# Stepwise mutation of a nanobody against ribulokinase

The target is ribulokinase from Alphaproteobacteria.

Target sequence: MALIAGTSTCVMALSDGPRPVPGVWGPYLGAVLPGLWLAEAGQSATGALLDHIIAWHGAGGVPEADMHRRICTRIDELRAVEGPHLAGRLHVLPDFHGNRSPLADPRAVGVVSGLTLDASFDSLCRLYFRTCVGIALGIRHIVDALDAGGFRIDTLHVAGGHLKNPLLMELYADAAGCTVVASAAEDAVLLGSAMVAATAAGLHPDLGAAATAMDQGGDTRAPDPAAAQRFDVDYGIFLAMHAQRREIDAMSD

Starting nanobody (VHH), numbered sequentially along the chain: EVQLVESGGGVVQPGGSLRLSCAASGFTFIIYKMSWVRQAPGKGPEWVSKIDTLGWFTLYADSVKGRFTISRDNSKNTLYLQMNSLRPEDTALYYCAKEARPGLPGSDYSSQGTLVTVSS

Modelled complex:
């Protein structure tokens, strides 16, 4: 699966047959390769959401690259002291600009659970970290919807501005439970397309084997199993929050 | 120690209905996709239906579309299959299955099943 990740995130997956998924655009026959079907998904705000968190929080300010770097540096310091699972009671649904996928719900709204009166810079850093977790769990939610529709996804080819954020790259691996490959935007889409075509032709036994054989030097990160187990708890909470938001929205209508 | 326990199978006439249940334990049910698989006498396993984590996305084999409905109740750790307009060719042993996560250690798991017999 390819992620073109910047202010928003575009998600592309290919299959060997028509695999319609509710809330996912397509499938489109031959849009990338002859005889292959394209599913197109996305997150409406990812980098834009992190900018919003910085601008909204009282200890924040202008969401410039230096501010993101300062926050990520402070997160690393906090995790070195407190442990890897920072702010375990803080949970974010990242749908601050609707849910394009998997829900196709432009009226969906973000949720933050576990706020306190802490207004410090460290409180901003904790919220930023948990927002990044929420973004990565949103990718996991898209992967699960696509897999329920018959796609099999174990690898994310990531391109765009998120490559410069090592926290997001870590979380795409550990929280989404996929192997992450850092790629140029054109290479991520073409490599994903070639792997599906090679697997369909029987040159490789599966997409994972095709990815390994065809990868020519993109940085690769496998999920850490211990981290993935901790994020399974957060994903259960993330999914429970989705169900609760659906109930609240129905009551509010 | 994953456990899946089916119930609700039985004998029913053609055109009848049954509701299968699958009680799950030993794993975090909400984070796993679930499926129903059936095995007719003298045949291999046939995939019937799949449901996502929240029960919002479903997929059906062509042979059961419009007649069967998969659902789940995450508060009760229970998977369901509502089977309507049953046909003799639906006679099989029905299993629920927990799907493994791609890219992580683990395997698919299925149970012993519950028998459905459709006969006049």
């Amino acid at each position: 699966m390819a992620l073109i990740a910047g202010t928003s995130t575009c998600v592309m997956a290919l299959s060997d047959g028509p695999r319609p998924v509710p809330g996912v655009w397509g499938p489109y026959l031959g849009a990338v390769l002859p005889g292959l079907w394209l599913a197109e998904a996305g997150q409406s705000a990812t980098g834009a959401l992190l900018d919003h968190i910085i601008a909204w929080h009282g200890a924040g300010g202008v969401p410039e690259a230096d501010m993101h770097r300062r926050i990520c540096t402070r997160i690393d310091e906090l995790r070195a002291v407190e442990g890897p699972h920072l702010a375990g009671r803080l949970h974010v649904l990242p749908d601050f600009h609707g849910n394009r996928s998997p829900l196709a719900d432009p009226r969906a709204v973000g949720v933050v659970s576990g706020l306190t009166l802490d207004a410090s810079f460290d409180s901003l850093c904790r919220l930023y970290f948990r927002t990044c977790v929420g973004i990565a769990l949103g990718i996991r939610h898209i992967v699960d919807a696509l897999d329920a529709g018959g796609f099999r996804i174990d690898t994310l080819h990531v391109a765009g501005g998120h490559l410069k954020n090592p926290l997001l790259m870590e979380l795409y691996a550990d929280a989404a439970g996929c192997t992450v490959v850092a790629s140029a935007a054109e290479d991520a889409v073409l490599l994903g397309s070639a792997m599906v075509a090679a697997t369909a032709a029987g040159l490789h036994p599966d997409l994972g084997a095709a990815a390994t054989a065809m990868d020519q030097g993109g940085d690769t990160r496998a999920p850490d199993p211990a981290a993935a187990q901790r994020f399974d708890v957060d994903y259960g909470i993330f999914l429970a929050m989705h169900a609760q938001r659906r109930e609240i929205d129905a009551m509010s209508d | 120690e994953v456990q899946l326990v089916e119930s609700g199978g039985g004998v029913v006439q053609p055109g009848g209905s049954l509701r299968l249940s699958c009680a799950a334990s030993g794993f975090t049910f909400i984070i796993y996709k679930m499926s129903w698989v059936r095995q007719a006498p003298g045949k291999g396993p046939e995939w019937v239906s799949k449901i996502d984590t929240l029960g919002w996305f479903t997929l059906y084999a062509d042979s059961v579309k419009g007649r069967f409905t998969i659902s789940r109740d995450n508060s009760k750790n229970t998977l369901y299959l509502q089977m309507n307009s049953l046909r003799p060719e639906d006679t099989a042993l029905y299993y629920c299955a927990k799907e493994a996560r791609p890219g992580l250690p683990g395997s698919d798991y299925s149970s012993q099943g519950t028998l459905v017999t459709v006969s006049s």

All structures and binding outcomes described here come from prediction, and none has been measured.

## 1. W56->D

With W56->D in place, the binder is predicted to outperform the starting design. The tryptophan lies against target L103, H242 and R246, whereas the aspartate forms a salt bridge with R246, a helix residue. Elsewhere, binder K50 gains contact with target D147. Pairing with the arginine's positive charge appears to be worth more than covering this patch with a large ring. The variant becomes the current lead.

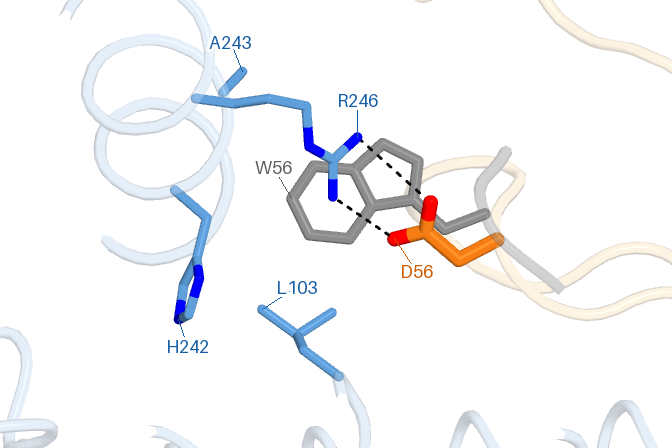
Close-up of W56->D, with the old side chain in gray, the new one in orange, and target L103, H242, A243 and R246 in blue. Throughout, dashed lines are the polar contacts of just the one model drawn; the text goes by what most predictions agree on, which may be fewer bonds.

## 2. D56->N

After D56->N, the binder is expected to show a large loss in affinity relative to the current lead. The aspartate pairs with target R246, but the asparagine variant cannot be placed on the target with confidence. Asparagine keeps nearly the same size and shape while giving up the negative charge, which points to charge as the useful property here. D56 is retained.

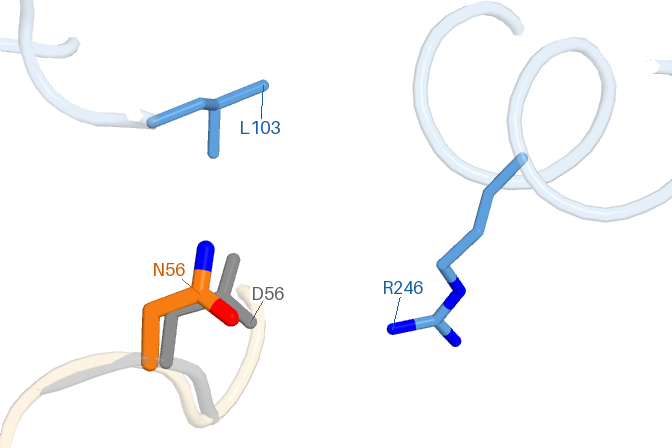
The D56->N mutation beside target L103 and R246.

## 3. D56->S

D56->S is predicted to impair binding severely compared with the current lead. No reliable binding arrangement emerges, so the serine's contacts cannot be described. Its hydroxyl can form hydrogen bonds, but a short, neutral side chain cannot reproduce the salt bridge to target R246. As with asparagine, polarity alone seems insufficient, and the lead keeps D56.

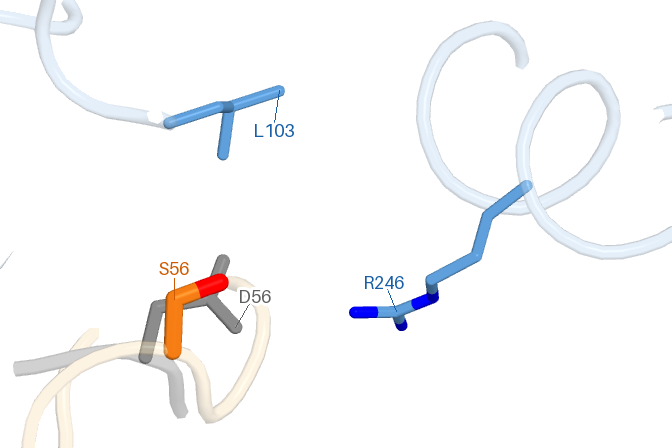
The D56->S mutation, shown with target L103 and R246.

## 4. I31->F

The binder bearing I31->F is modelled to engage the target less tightly than the current lead does. The isoleucine rests against target D232 and Y235 on a helix. The phenylalanine instead meets target V233 and G236, and the nanobody sits differently on the target. The bulkier ring may not fit the original site, favoring a poorer arrangement. I31 stays.

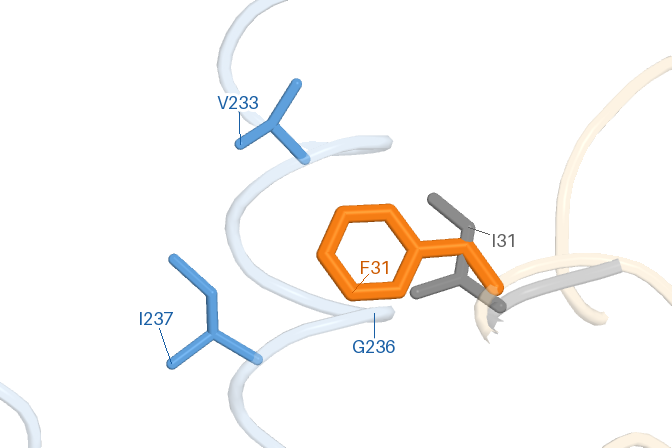
I31->F near target V233, G236 and I237, with the old binder superimposed on the new pose.

## 5. F57->V

With F57->V in place, the binder is predicted to surpass the current lead. Both side chains contact target V21, P22 and A145, but valine gives up target P102 and picks up A148. Binder K33 also gains contact with target A148, while packing is lost between binder K50 and target D147 and between binder L104 and target A228.

A compact, branched side chain plausibly fits better on this nonpolar patch, where a target loop meets the small alanines of a helix. V57 is carried forward with D56 in the new lead.

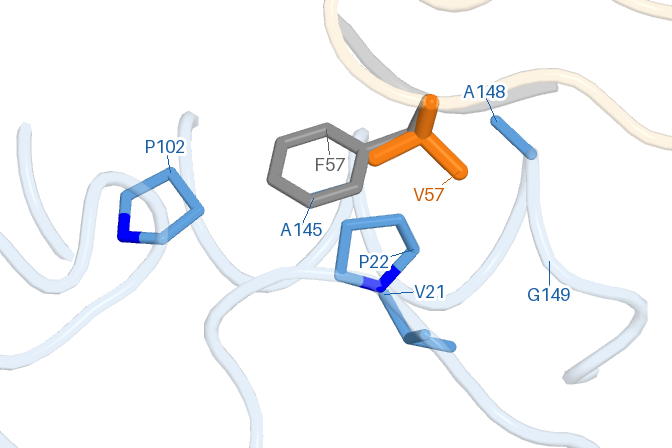
F57->V among target V21, P22, P102, A145, A148 and G149.

## 6. V57->M

After V57->M, the computed affinity falls far below that of the current lead. Methionine still touches target P22 and A148 and reaches G149, but it loses the valine's contacts with target V21 and A145. Both valine and phenylalanine make those contacts, so the difficulty may lie in the shape and flexibility of methionine more than in its size. The lead retains V57.

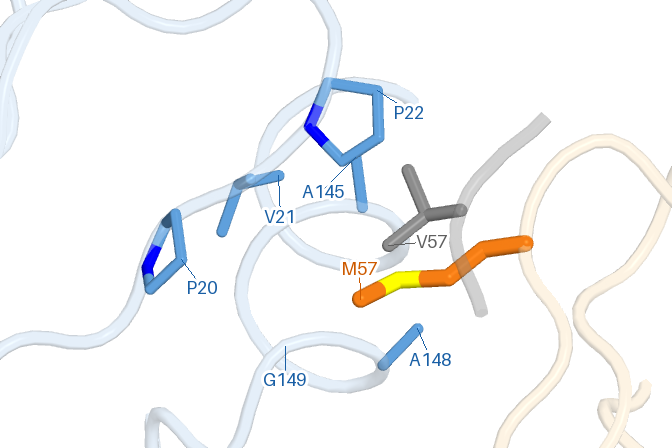
V57->M with target P20, V21, P22, A145, A148 and G149.

## 7. L59->N

L59->N leaves predicted binding about where it is in the current lead. Leucine and asparagine alike only graze target A148, G149 and G150. The position seems to lie at the rim of the interface, where exchanging a nonpolar side chain for a polar one matters little. The mutation is not carried forward.

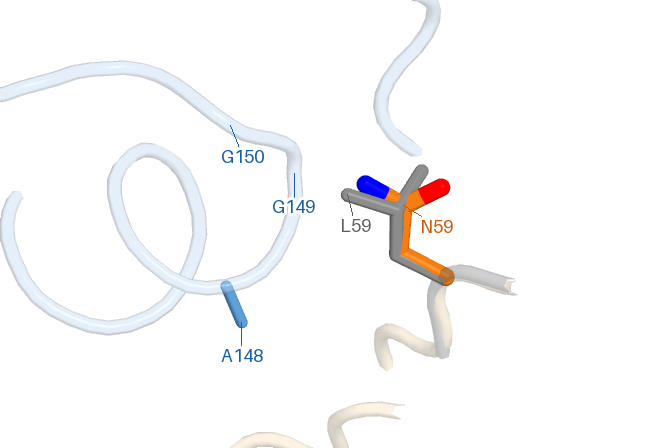
L59->N alongside target A148, G149 and G150.

## 8. I31->Y

The binder bearing I31->Y is predicted to engage the target far less tightly than the current lead does. Isoleucine sits against target D232 and Y235, while the placement of the tyrosine variant is too uncertain to assign contacts. Together with step 4, this suggests that the site accommodates an aromatic ring poorly, and the added hydroxyl may worsen the fit. I31 is kept.

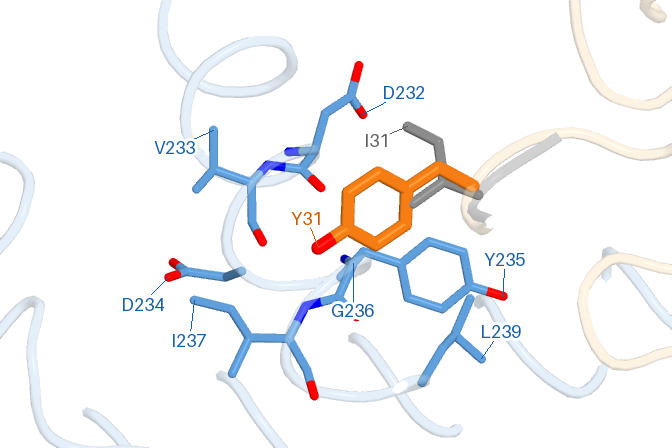
I31->Y overlaid on the earlier design's pose, with target residues including D232, Y235, G236 and L239.

## 9. K33->V

With K33->V in place, the binder is expected to outperform the current lead. The lysine contacts target D147 and A148 and forms a salt bridge with D147. Valine gives up that bridge and settles against target D144 and A148.

An exposed salt bridge can contribute little once the costs of shedding water and ordering a long side chain are paid. A short nonpolar residue that fits closely against the helix may therefore serve better, even beside acidic residues. V33 joins D56 and V57 in the lead.

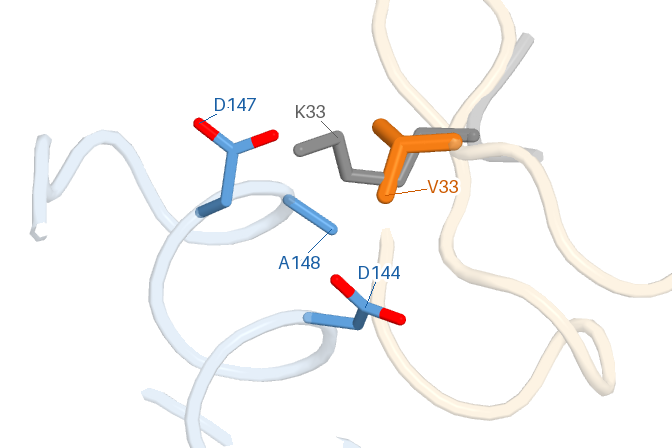
K33->V facing target D144, D147 and A148.

## 10. I31->L

After I31->L, the binder shows a large predicted loss in affinity relative to the current lead. Leucine contacts target D232 and Y235 just as isoleucine does, so the contacts do not explain the result. The two isomers branch at different carbons, and a strict shape requirement is one possibility. I31 remains.

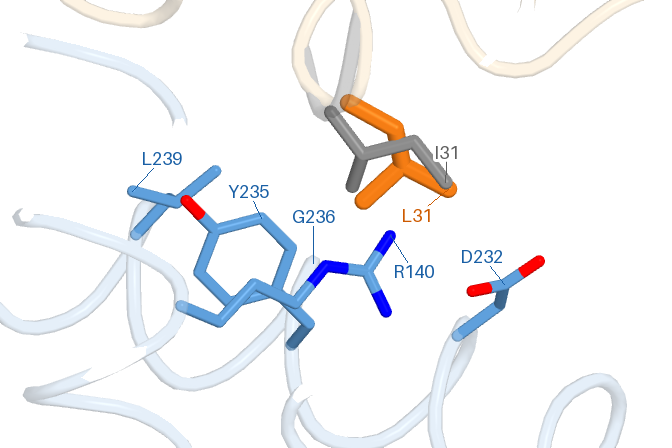
I31->L with target R140, D232, Y235, G236 and L239.

## 11. L104->R

L104->R makes little difference to computed binding compared with the current lead. Leucine touches target G177 in a loop, whereas arginine forms a salt bridge with target D232. At the same time, binder R101 loses its hydrogen bond to the backbone of target A176. The gain and the losses may roughly cancel, and the lead keeps L104.

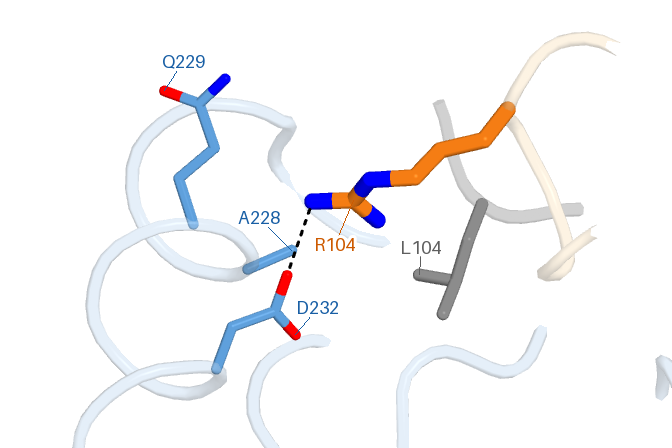
L104->R near target A228, Q229 and D232, with the old binder superimposed on the new pose.

## 12. T53->Y

The binder bearing T53->Y is modelled to hold the target much less tightly than the current lead does. Threonine lies against target D144 and L239, both in helices, and the tyrosine variant yields no trustworthy model of the complex. The space probably suits a small side chain, so that a large ring would push the two surfaces apart. T53 is retained.

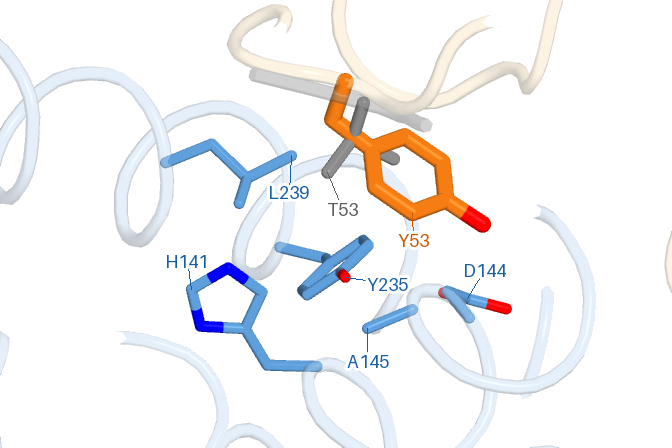
T53->Y among target H141, D144, A145, Y235 and L239.

## 13. R101->L

With R101->L in place, the binder is predicted to fall far short of the current lead. The arginine forms a salt bridge with target D144, donates a hydrogen bond to the backbone of target A176, and lies against target R140 despite their like charges. The leucine variant has no well-defined position on the target. Its side chain can supply neither polar interaction, and that loss apparently outweighs any relief of charge repulsion. R101 stays.

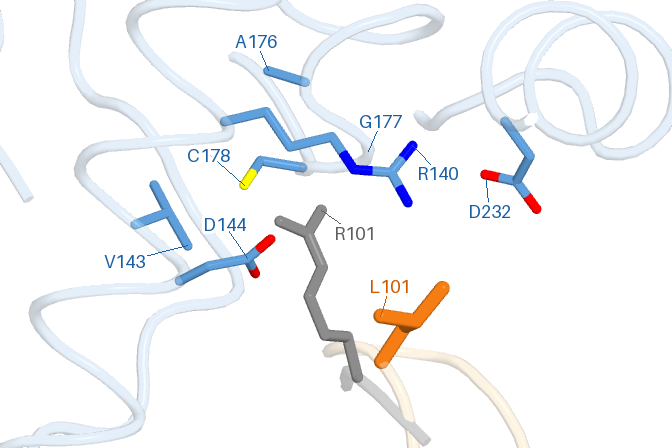
R101->L overlaid on the earlier design's pose, with target residues including R140, D144, A176 and D232.

## 14. R101->M

After R101->M, the binder is expected to lose much of its affinity relative to the current lead. Again the complex cannot be modelled with confidence. Methionine is closer to arginine in length and flexibility, but it lacks the guanidinium group that engages target D144 and A176. The two replacements together suggest that this charged, hydrogen-bonding tip is what the site needs. The lead keeps R101.

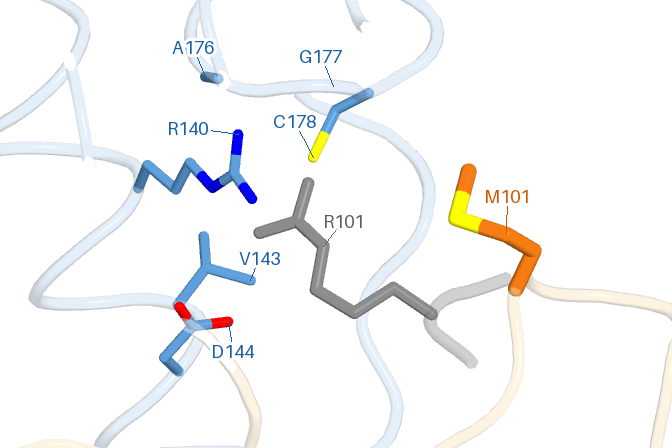
R101->M overlaid on the earlier design's pose, with target R140, V143, D144, A176, G177 and C178.

## 15. D56->W

D56->W is predicted to weaken binding compared with the current lead. Restoring the starting residue removes the salt bridge with target R246, and the tryptophan now only brushes target P22 and L103. The preference for aspartate seen in step 1 thus holds with binder V33 and V57 present, probably because of the same charge pairing. D56 is retained.

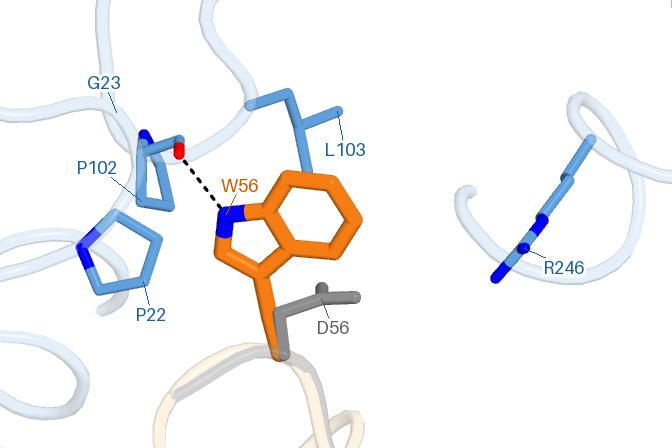
D56->W with target P22, G23, P102, L103 and R246.

## Final design and target preferences

The best design overall is the lead from step 9, which carries K33->V/W56->D/F57->V. It is predicted to bind far better than the starting nanobody, and its interface is modelled with confidence.

Final sequence: EVQLVESGGGVVQPGGSLRLSCAASGFTFIIYVMSWVRQAPGKGPEWVSKIDTLGDVTLYADSVKGRFTISRDNSKNTLYLQMNSLRPEDTALYYCAKEARPGLPGSDYSSQGTLVTVSS

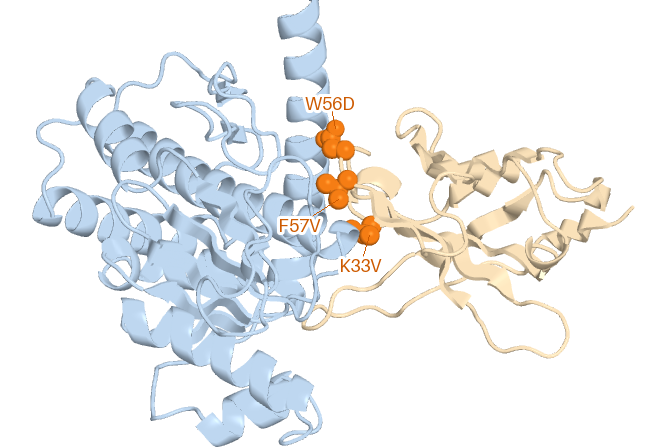
The whole final complex, with the target in pale blue, the binder in pale orange and the side chains changed by K33->V/W56->D/F57->V as orange spheres.

The predictions favor a binder that covers the target's helical surfaces around D144 to A148 and D232 to R246, anchored by complementary charges. Binder position 56 calls for a negative side chain opposite target R246: aspartate does better than tryptophan and far better than asparagine or serine. Binder position 101 calls for arginine, which reaches target D144 and the backbone of A176, and nonpolar replacements there are strongly disfavored.

Around these anchors, the predictions favor compact, beta-branched side chains. Binder I31 fits against target D232 and Y235, binder V33 against target D144 and A148, binder T53 against target D144 and L239, and binder V57 against target V21, P22, A145 and A148. Binder I30 and L54 also contact target L239, and binder K50 forms a salt bridge with target D147, although no step tests these positions.

The choices to avoid in the binder, by the same predictions, are aromatic residues or leucine at 31, lysine at 33, tyrosine at 53, and methionine or phenylalanine at 57. Binder positions 59 and 104 tolerate the replacement tried at each, with no expected gain in binding.